# Shaping a nanobody against a DUF2513 protein

A phenylalanine sits on a helix of the target, the DUF2513 domain-containing protein from Peptoclostridium sp., in a site that combines nonpolar helical surface with polar and charged loops. All structures and outcomes here are computed rather than measured, so read each effect on binding as a prediction.

Target sequence: MELDIKHQVLFAIYSEYQKDIPNMQNVNFKSLDMDSLAFRVALLKLQNEGLIDGLVTCPPGTRLAEKVKALLMEGVMPTREGIEYVERKLEVARDLSGREKLKLVSDKLGRLGYEILKEFVAAQFK

Starting nanobody: QVQLVESGGGLVQPGRSLRLSCAASGYIFGLFAMAWYRQAPGKQRELVASISGSGRTKYADSVKGRFTISRDNGKNTVYLQMNSLKPEDTAVYYCNVKGTSYWGQGTQVTVSS

Co-folded model of the target and the binder:
């Protein structure tokens, strides 16, 4: 579960982004069943890596412990690089509609869910 | 465009079983935790069970040992197996993407005694 928190958060943001009217507050530590601090740190990492944007944080130079307390998810969106990363990793054709992309990815993850979970767990507990 | 469609509710005698299903679409089902809630007349909606994307489960104390939540990520469906039903289990049961604004319309379960 926590094996790849950053990717799990990015994929969840991608899922919400593909809806006609996204609500990024639906991407949260409860809906992803993860530790709240781990979720917030993942958001900061994703933005630092240029895969998401719009995360409201403290000014530059603020300590990490304070940054994780003052995060606003409402304006978050994946960047072009973030979308391309997700679609490349999940082998999603770019010309599909958002609904078609969500169905394809959901079906792929459902078909490969046990194998993906085993792989993540095995890598984490070696 | 998230759709959650519950089915499997009905009228049953105490001690019997029912299996609820929730078919989900419009989001990447396998990433998100799913939950069953219920609401009896005159009561607040309460969490019955939840299941993470990886299959970790949690249950309300009132249903532990009797109810089992499960999911099939290949079918985008979450289930609630309800055994040893009691009159106090009578409620409308709702499927929810946990922690979100995405809810089903509900299915009635009535345990008559």

Numbering runs sequentially along each chain, without an antibody scheme. Residues belong to the nanobody unless marked as the target's. Each step is compared with the parent sequence, the best design so far.

## The CDR1 and CDR2 loops

Step 1. What does F29Y do in CDR1?

Result: Computed binding goes down. F29 hydrogen-bonds through its backbone to target S106. Y29 instead bonds to the backbone of target Q8 and lies against target F11, A12, S15, L32 and L109, while L31 loses target L109. The tyrosine may compete for surface its neighbors already use.

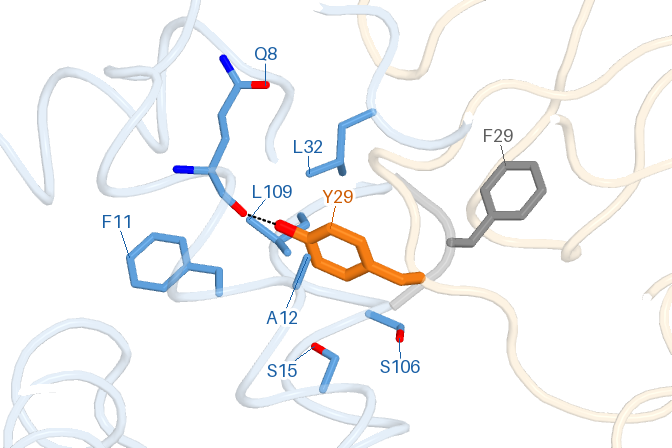
F29Y, old side chain gray and new orange, with target Q8, F11, S106 and L109 in blue. Each close-up shows one of several predicted models, with close polar atoms joined by dashes; some don't hold up in repeat predictions, and the text doesn't count them.

Step 2. How does G53S fare in CDR2?

Result: The variant is a poorer predicted binder. Glycine has no steady contact, and serine only grazes target Q8, perhaps too little to repay the lost backbone freedom.

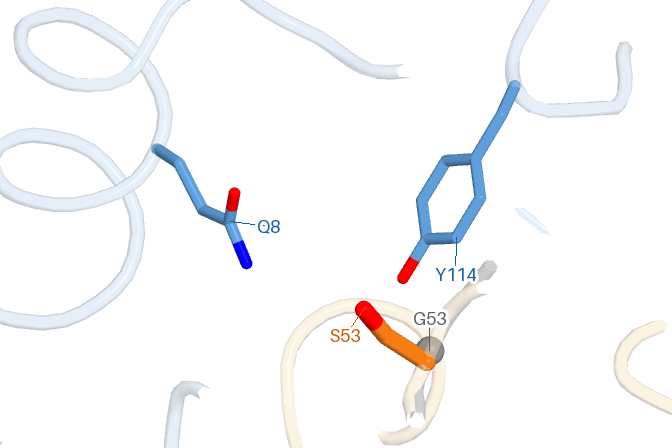
G53S with target Q8 and Y114.

Step 3. What follows from L31R in CDR1 with S101A in CDR3?

Result: Predicted affinity decreases sharply. In the parent, L31 rests on target F11 and L109, and S101 hydrogen-bonds to target N26. The variant cannot be placed reliably. Charge on a nonpolar patch is a plausible cause, but the changes are not separated.

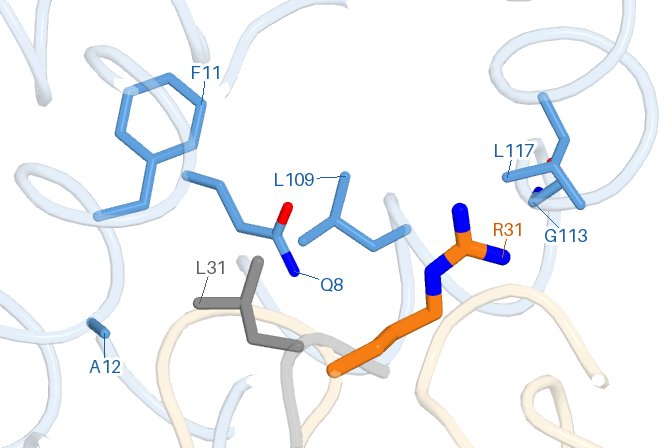
L31R laid onto the parent's pose, with target F11, L109 and L117.

Step 4. What about L31E alone?

Result: It is predicted to diminish binding greatly. No dependable pose emerges. Target F11 and L109, which leucine covers, probably offer a carboxylate nothing in return for shedding water.

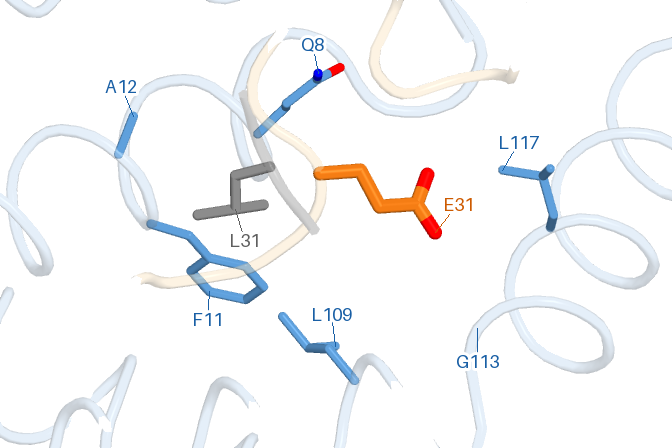
L31E laid onto the parent's pose, with target F11, L109 and L117.

## The surfaces around target N26 and Y114

Step 5. What does Y102N do in CDR3?

Result: Computed binding goes up, and the change is kept. Y102 hydrogen-bonds to target E16, K19 and N26, whereas asparagine only brushes the latter two. S101 also loses its bonds to target N26. The contacts do not explain the gain.

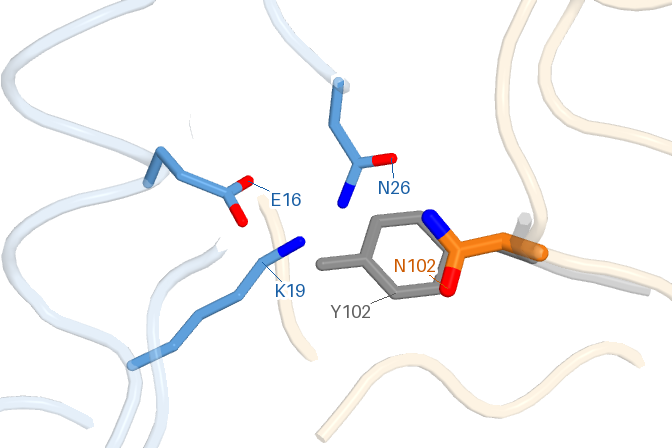
Y102N with target E16, K19 and N26.

Step 6. How does G30I fare in CDR1?

Result: This is a better predicted binder and becomes the parent sequence. Glycine hardly reaches target Y114, while isoleucine settles against target L109, G113 and Y114. The added nonpolar contact appears to outweigh the packing lost between L31 and target L109 and between S54 and target E2.

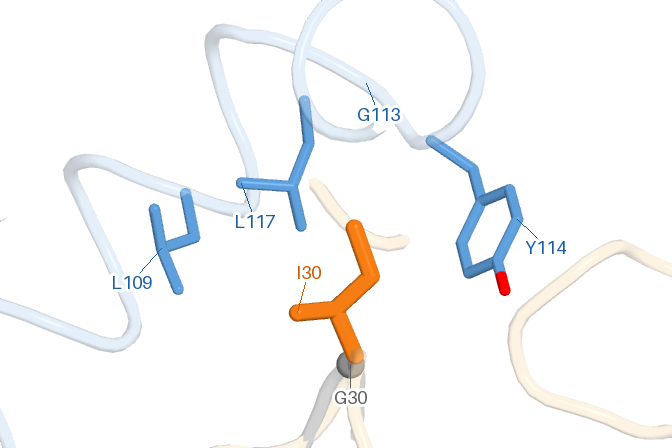
G30I with target L109, G113 and Y114.

Step 7. What happens with S54R in CDR2 and N102G in CDR3?

Result: Predicted affinity increases, and both carry forward. Position 54 trades a hydrogen bond to target E2 for a salt bridge and stays against target Y114. G102 gives up asparagine's faint contacts. R56 loses its bridge to target E2, and K98 its backbone bond to target S31. Neither change can be credited alone.

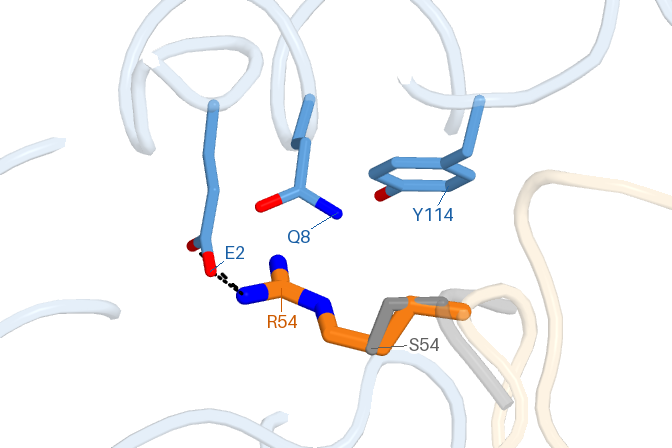
S54R with target E2 and Y114.

## CDR1 and its neighbors along the helices

Step 8. What is the effect of F29S?

Result: Computed binding goes down steeply. Serine loses the backbone bond to target S106, and hydrogen bonds from I28, N76 and S101 to target S15, D107 and N26, respectively, also vanish. Since tyrosine does poorly too, phenylalanine may set the loop's shape.

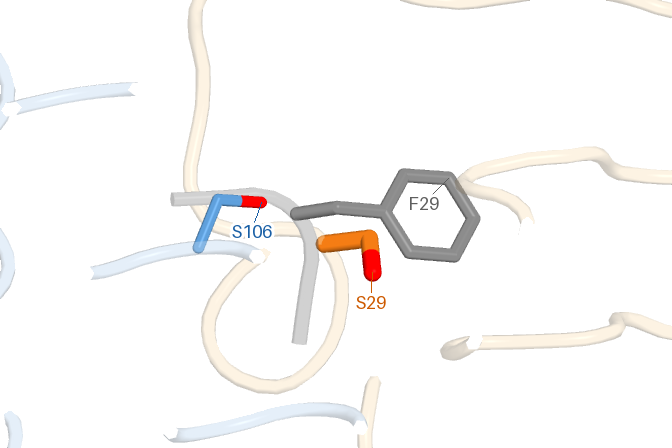
F29S with target S106.

Step 9. What does L31F do?

Result: Predicted binding is about the same, so the parent stays. Leucine now contacts only target F11, while phenylalanine also reaches target L109 and L117, and I28 and F32 gain packing. Lost backbone bonds, from Y27 to target S106 and S101 to target N26, may offset this.

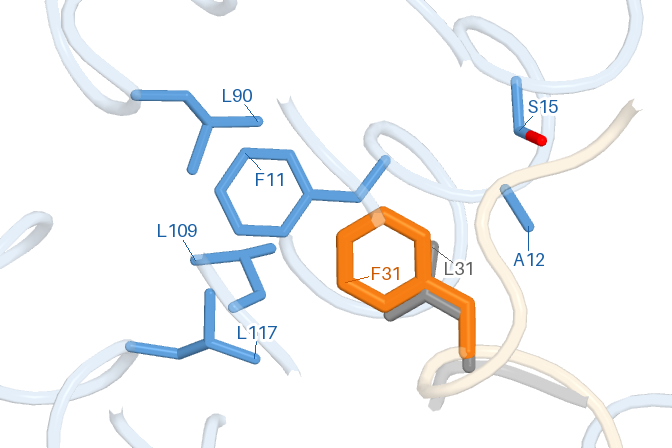
L31F with target F11, L109 and L117.

Step 10. How do Y27P, F32T, R56Y and G99Q fare together?

Result: They give a far poorer predicted binder, with no trustworthy pose. In the parent, F32 covers target A12, S31 and L32, R56 pairs with target D33, and the Y27 and G99 backbones bond to target S106 and N28. All three CDRs change, leaving the cause unresolved.

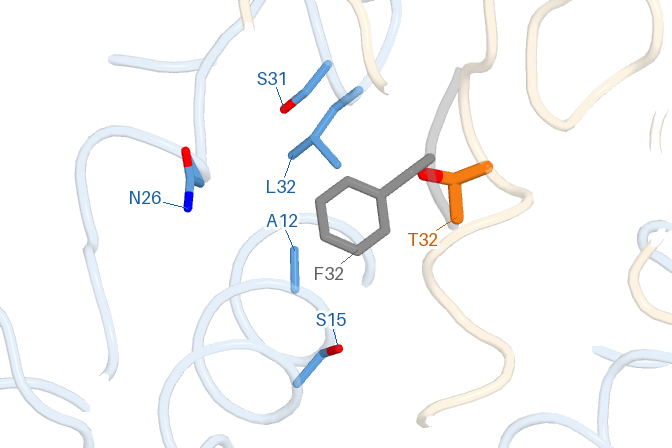
F32T laid onto the parent's pose, with target A12, S31 and L32.

Step 11. What about L31F, M34E, R54S and T100W?

Result: The set is predicted to boost binding and enters the parent sequence. F31 again spans target F11, L109 and L117. In CDR3, W100 keeps threonine's packing against target N26 and adds a hydrogen bond to its backbone. S54 swaps the salt bridge with target E2 for a hydrogen bond, and position 34 makes no steady contact before or after. L31F alone is neutral, so the gain seems to need at least one companion change.

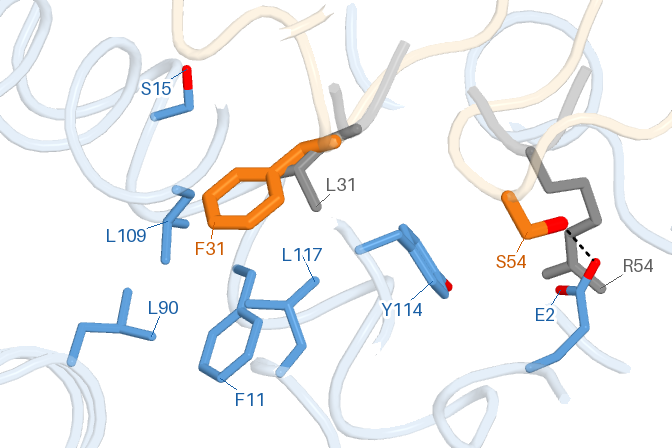
L31F and R54S with target E2, F11, L109, Y114 and L117.

Step 12. What does I28S do in CDR1?

Result: Predicted affinity decreases greatly. Isoleucine nestles among target Y14, S15, L102, V105 and S106, whereas serine offers only a hydrogen bond to target S15. F29 also loses its bond to target S106. A small polar group probably leaves this pocket underfilled.

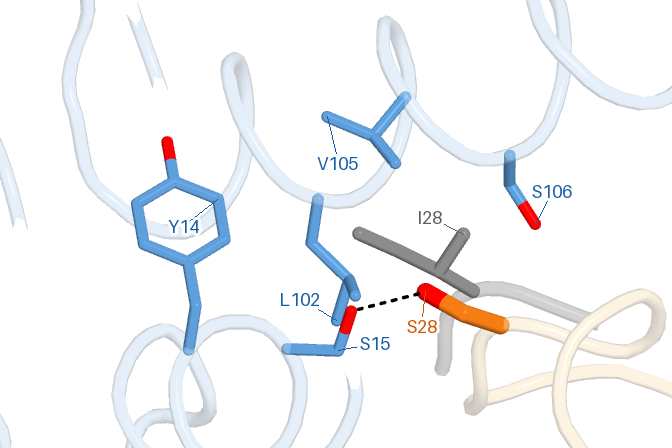
I28S with target Y14, S15, L102 and V105.

Step 13. How does F32W compare?

Result: Computed binding is essentially unchanged, and F32 stays. Tryptophan keeps the contacts with target A12, S15, S31 and L32 and adds target N26 and V27. The larger ring seems to fit without benefit.

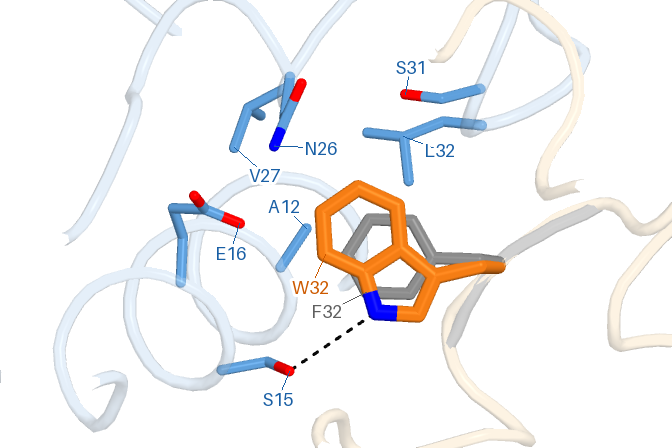
F32W with target A12, N26, V27 and L32.

Step 14. What follows from I28F with W100T?

Result: The pair is predicted to diminish binding greatly. F28 keeps isoleucine's contacts and adds target L109, but F29 loses its bond to target S106. T100 lacks tryptophan's bond to the backbone of target N26. Crowding at 28, the loss at 100, or both could be responsible.

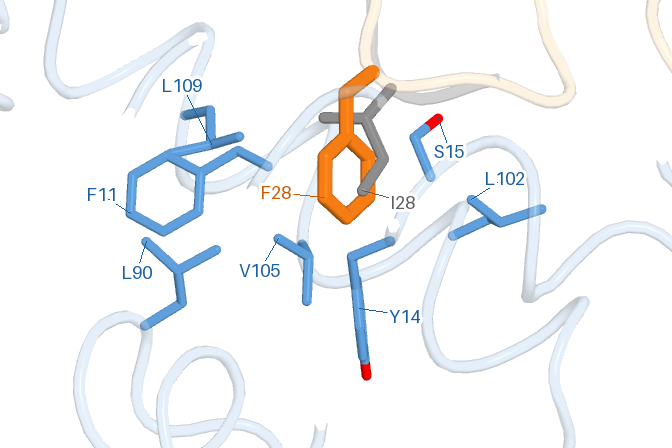
I28F with target Y14, L102, V105 and L109.

## CDR2 and the adjoining loops

Step 15. What do G26P, F32R, G53N and R56F do together?

Result: Computed binding goes far down, and the pose is uncertain. Both glycines make only glancing contact in the parent. Putting charge where F32 meets target A12 and L32 could be costly, as could removing the R56 salt bridges to target E2 and D33.

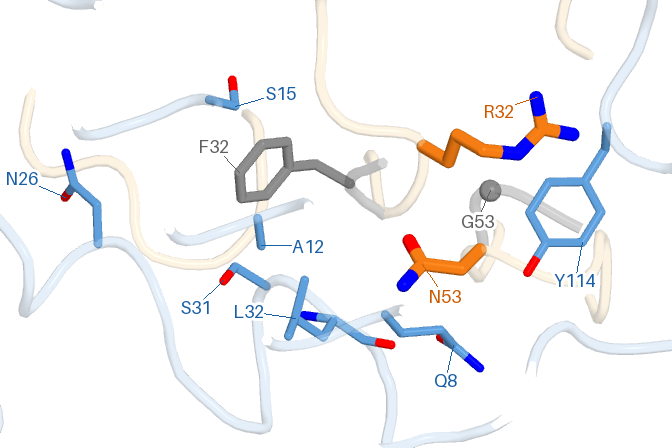
F32R and G53N laid onto the parent's pose, with target A12, L32 and Y114.

Step 16. What is the effect of G53P?

Result: Predicted affinity holds about level, and glycine stays. Proline leans on target Y114, which glycine only skims. Framework G74 gains a backbone bond to target G110 while V2 loses target K19, possibly an even trade.

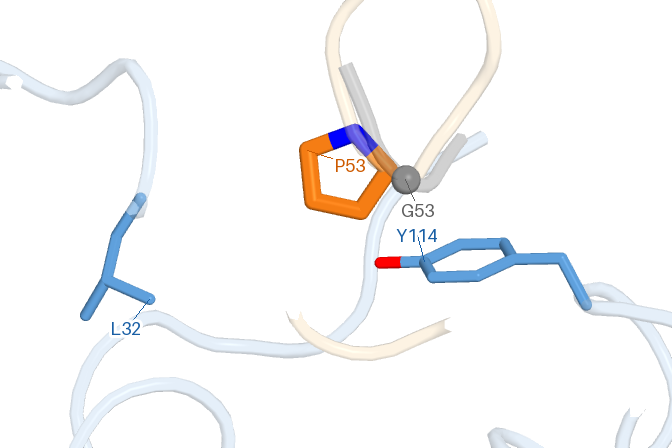
G53P with target L32 and Y114.

Step 17. How do I28T and G99L fare?

Result: The variant is a much poorer predicted binder and has no reliable placement. Threonine is smaller and more polar than the isoleucine facing target L102 and V105, and leucine adds bulk where G99 brushes target N28 and K30. Either may matter.

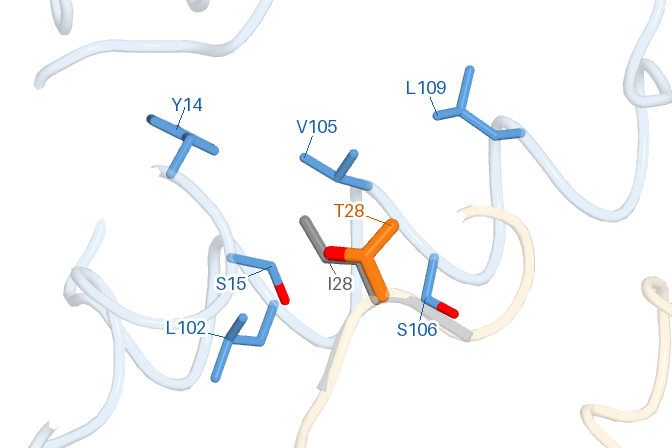
I28T laid onto the parent's pose, with target Y14, L102 and V105.

Step 18. What happens with I30T, F31N, S54E and G99A?

Result: Predicted affinity decreases sharply, with no credible pose. Polar groups replace I30 and F31, which both cover target L109. Glutamate may repel target E2, the partner of S54, and alanine enlarges the lightly engaged position 99. Their separate effects are unknown.

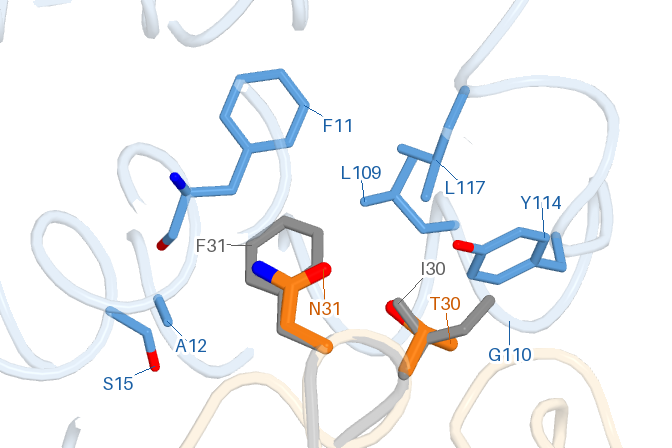
F31N and I30T laid onto the parent's pose, with target F11, L109 and Y114.

## The whole interface

The best design comes from step 11 and is a far better predicted binder than the start. It carries G30I, L31F, M34E, T100W and Y102G.

Final sequence: QVQLVESGGGLVQPGRSLRLSCAASGYIFIFFAEAWYRQAPGKQRELVASISGSGRTKYADSVKGRFTISRDNGKNTVYLQMNSLKPEDTAVYYCNVKGWSGWGQGTQVTVSS

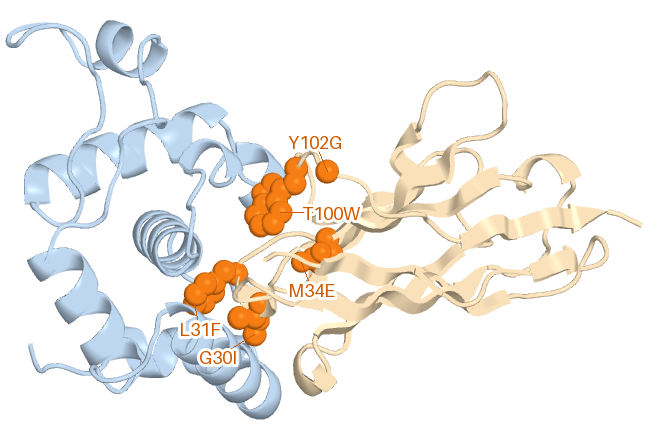
The final complex, target pale blue and nanobody pale orange, with side chains that differ from the start as orange spheres.

The predictions favor a nonpolar CDR1 core: isoleucine at 28 beside target L102 and V105, phenylalanine at 29, and isoleucine at 30 against target L109 and Y114. Position 31 accepts leucine or phenylalanine against target F11, and 32 accepts phenylalanine or tryptophan.

Around that core, the favored design makes polar contacts. S54 and R56 meet target E2, while R56, K58 and K98 pair with target D33. Framework N76 bonds to target S106 and D107, and W100 to the backbone of target N26.

The predictions argue against serine at 28, 29 or 53, tyrosine at 29 and charge at 31. Less certainly, they disfavor polar residues at 30 or 32 and the loss of R56. Above all, they favor keeping positions 28 to 32 nonpolar over simply adding contacts.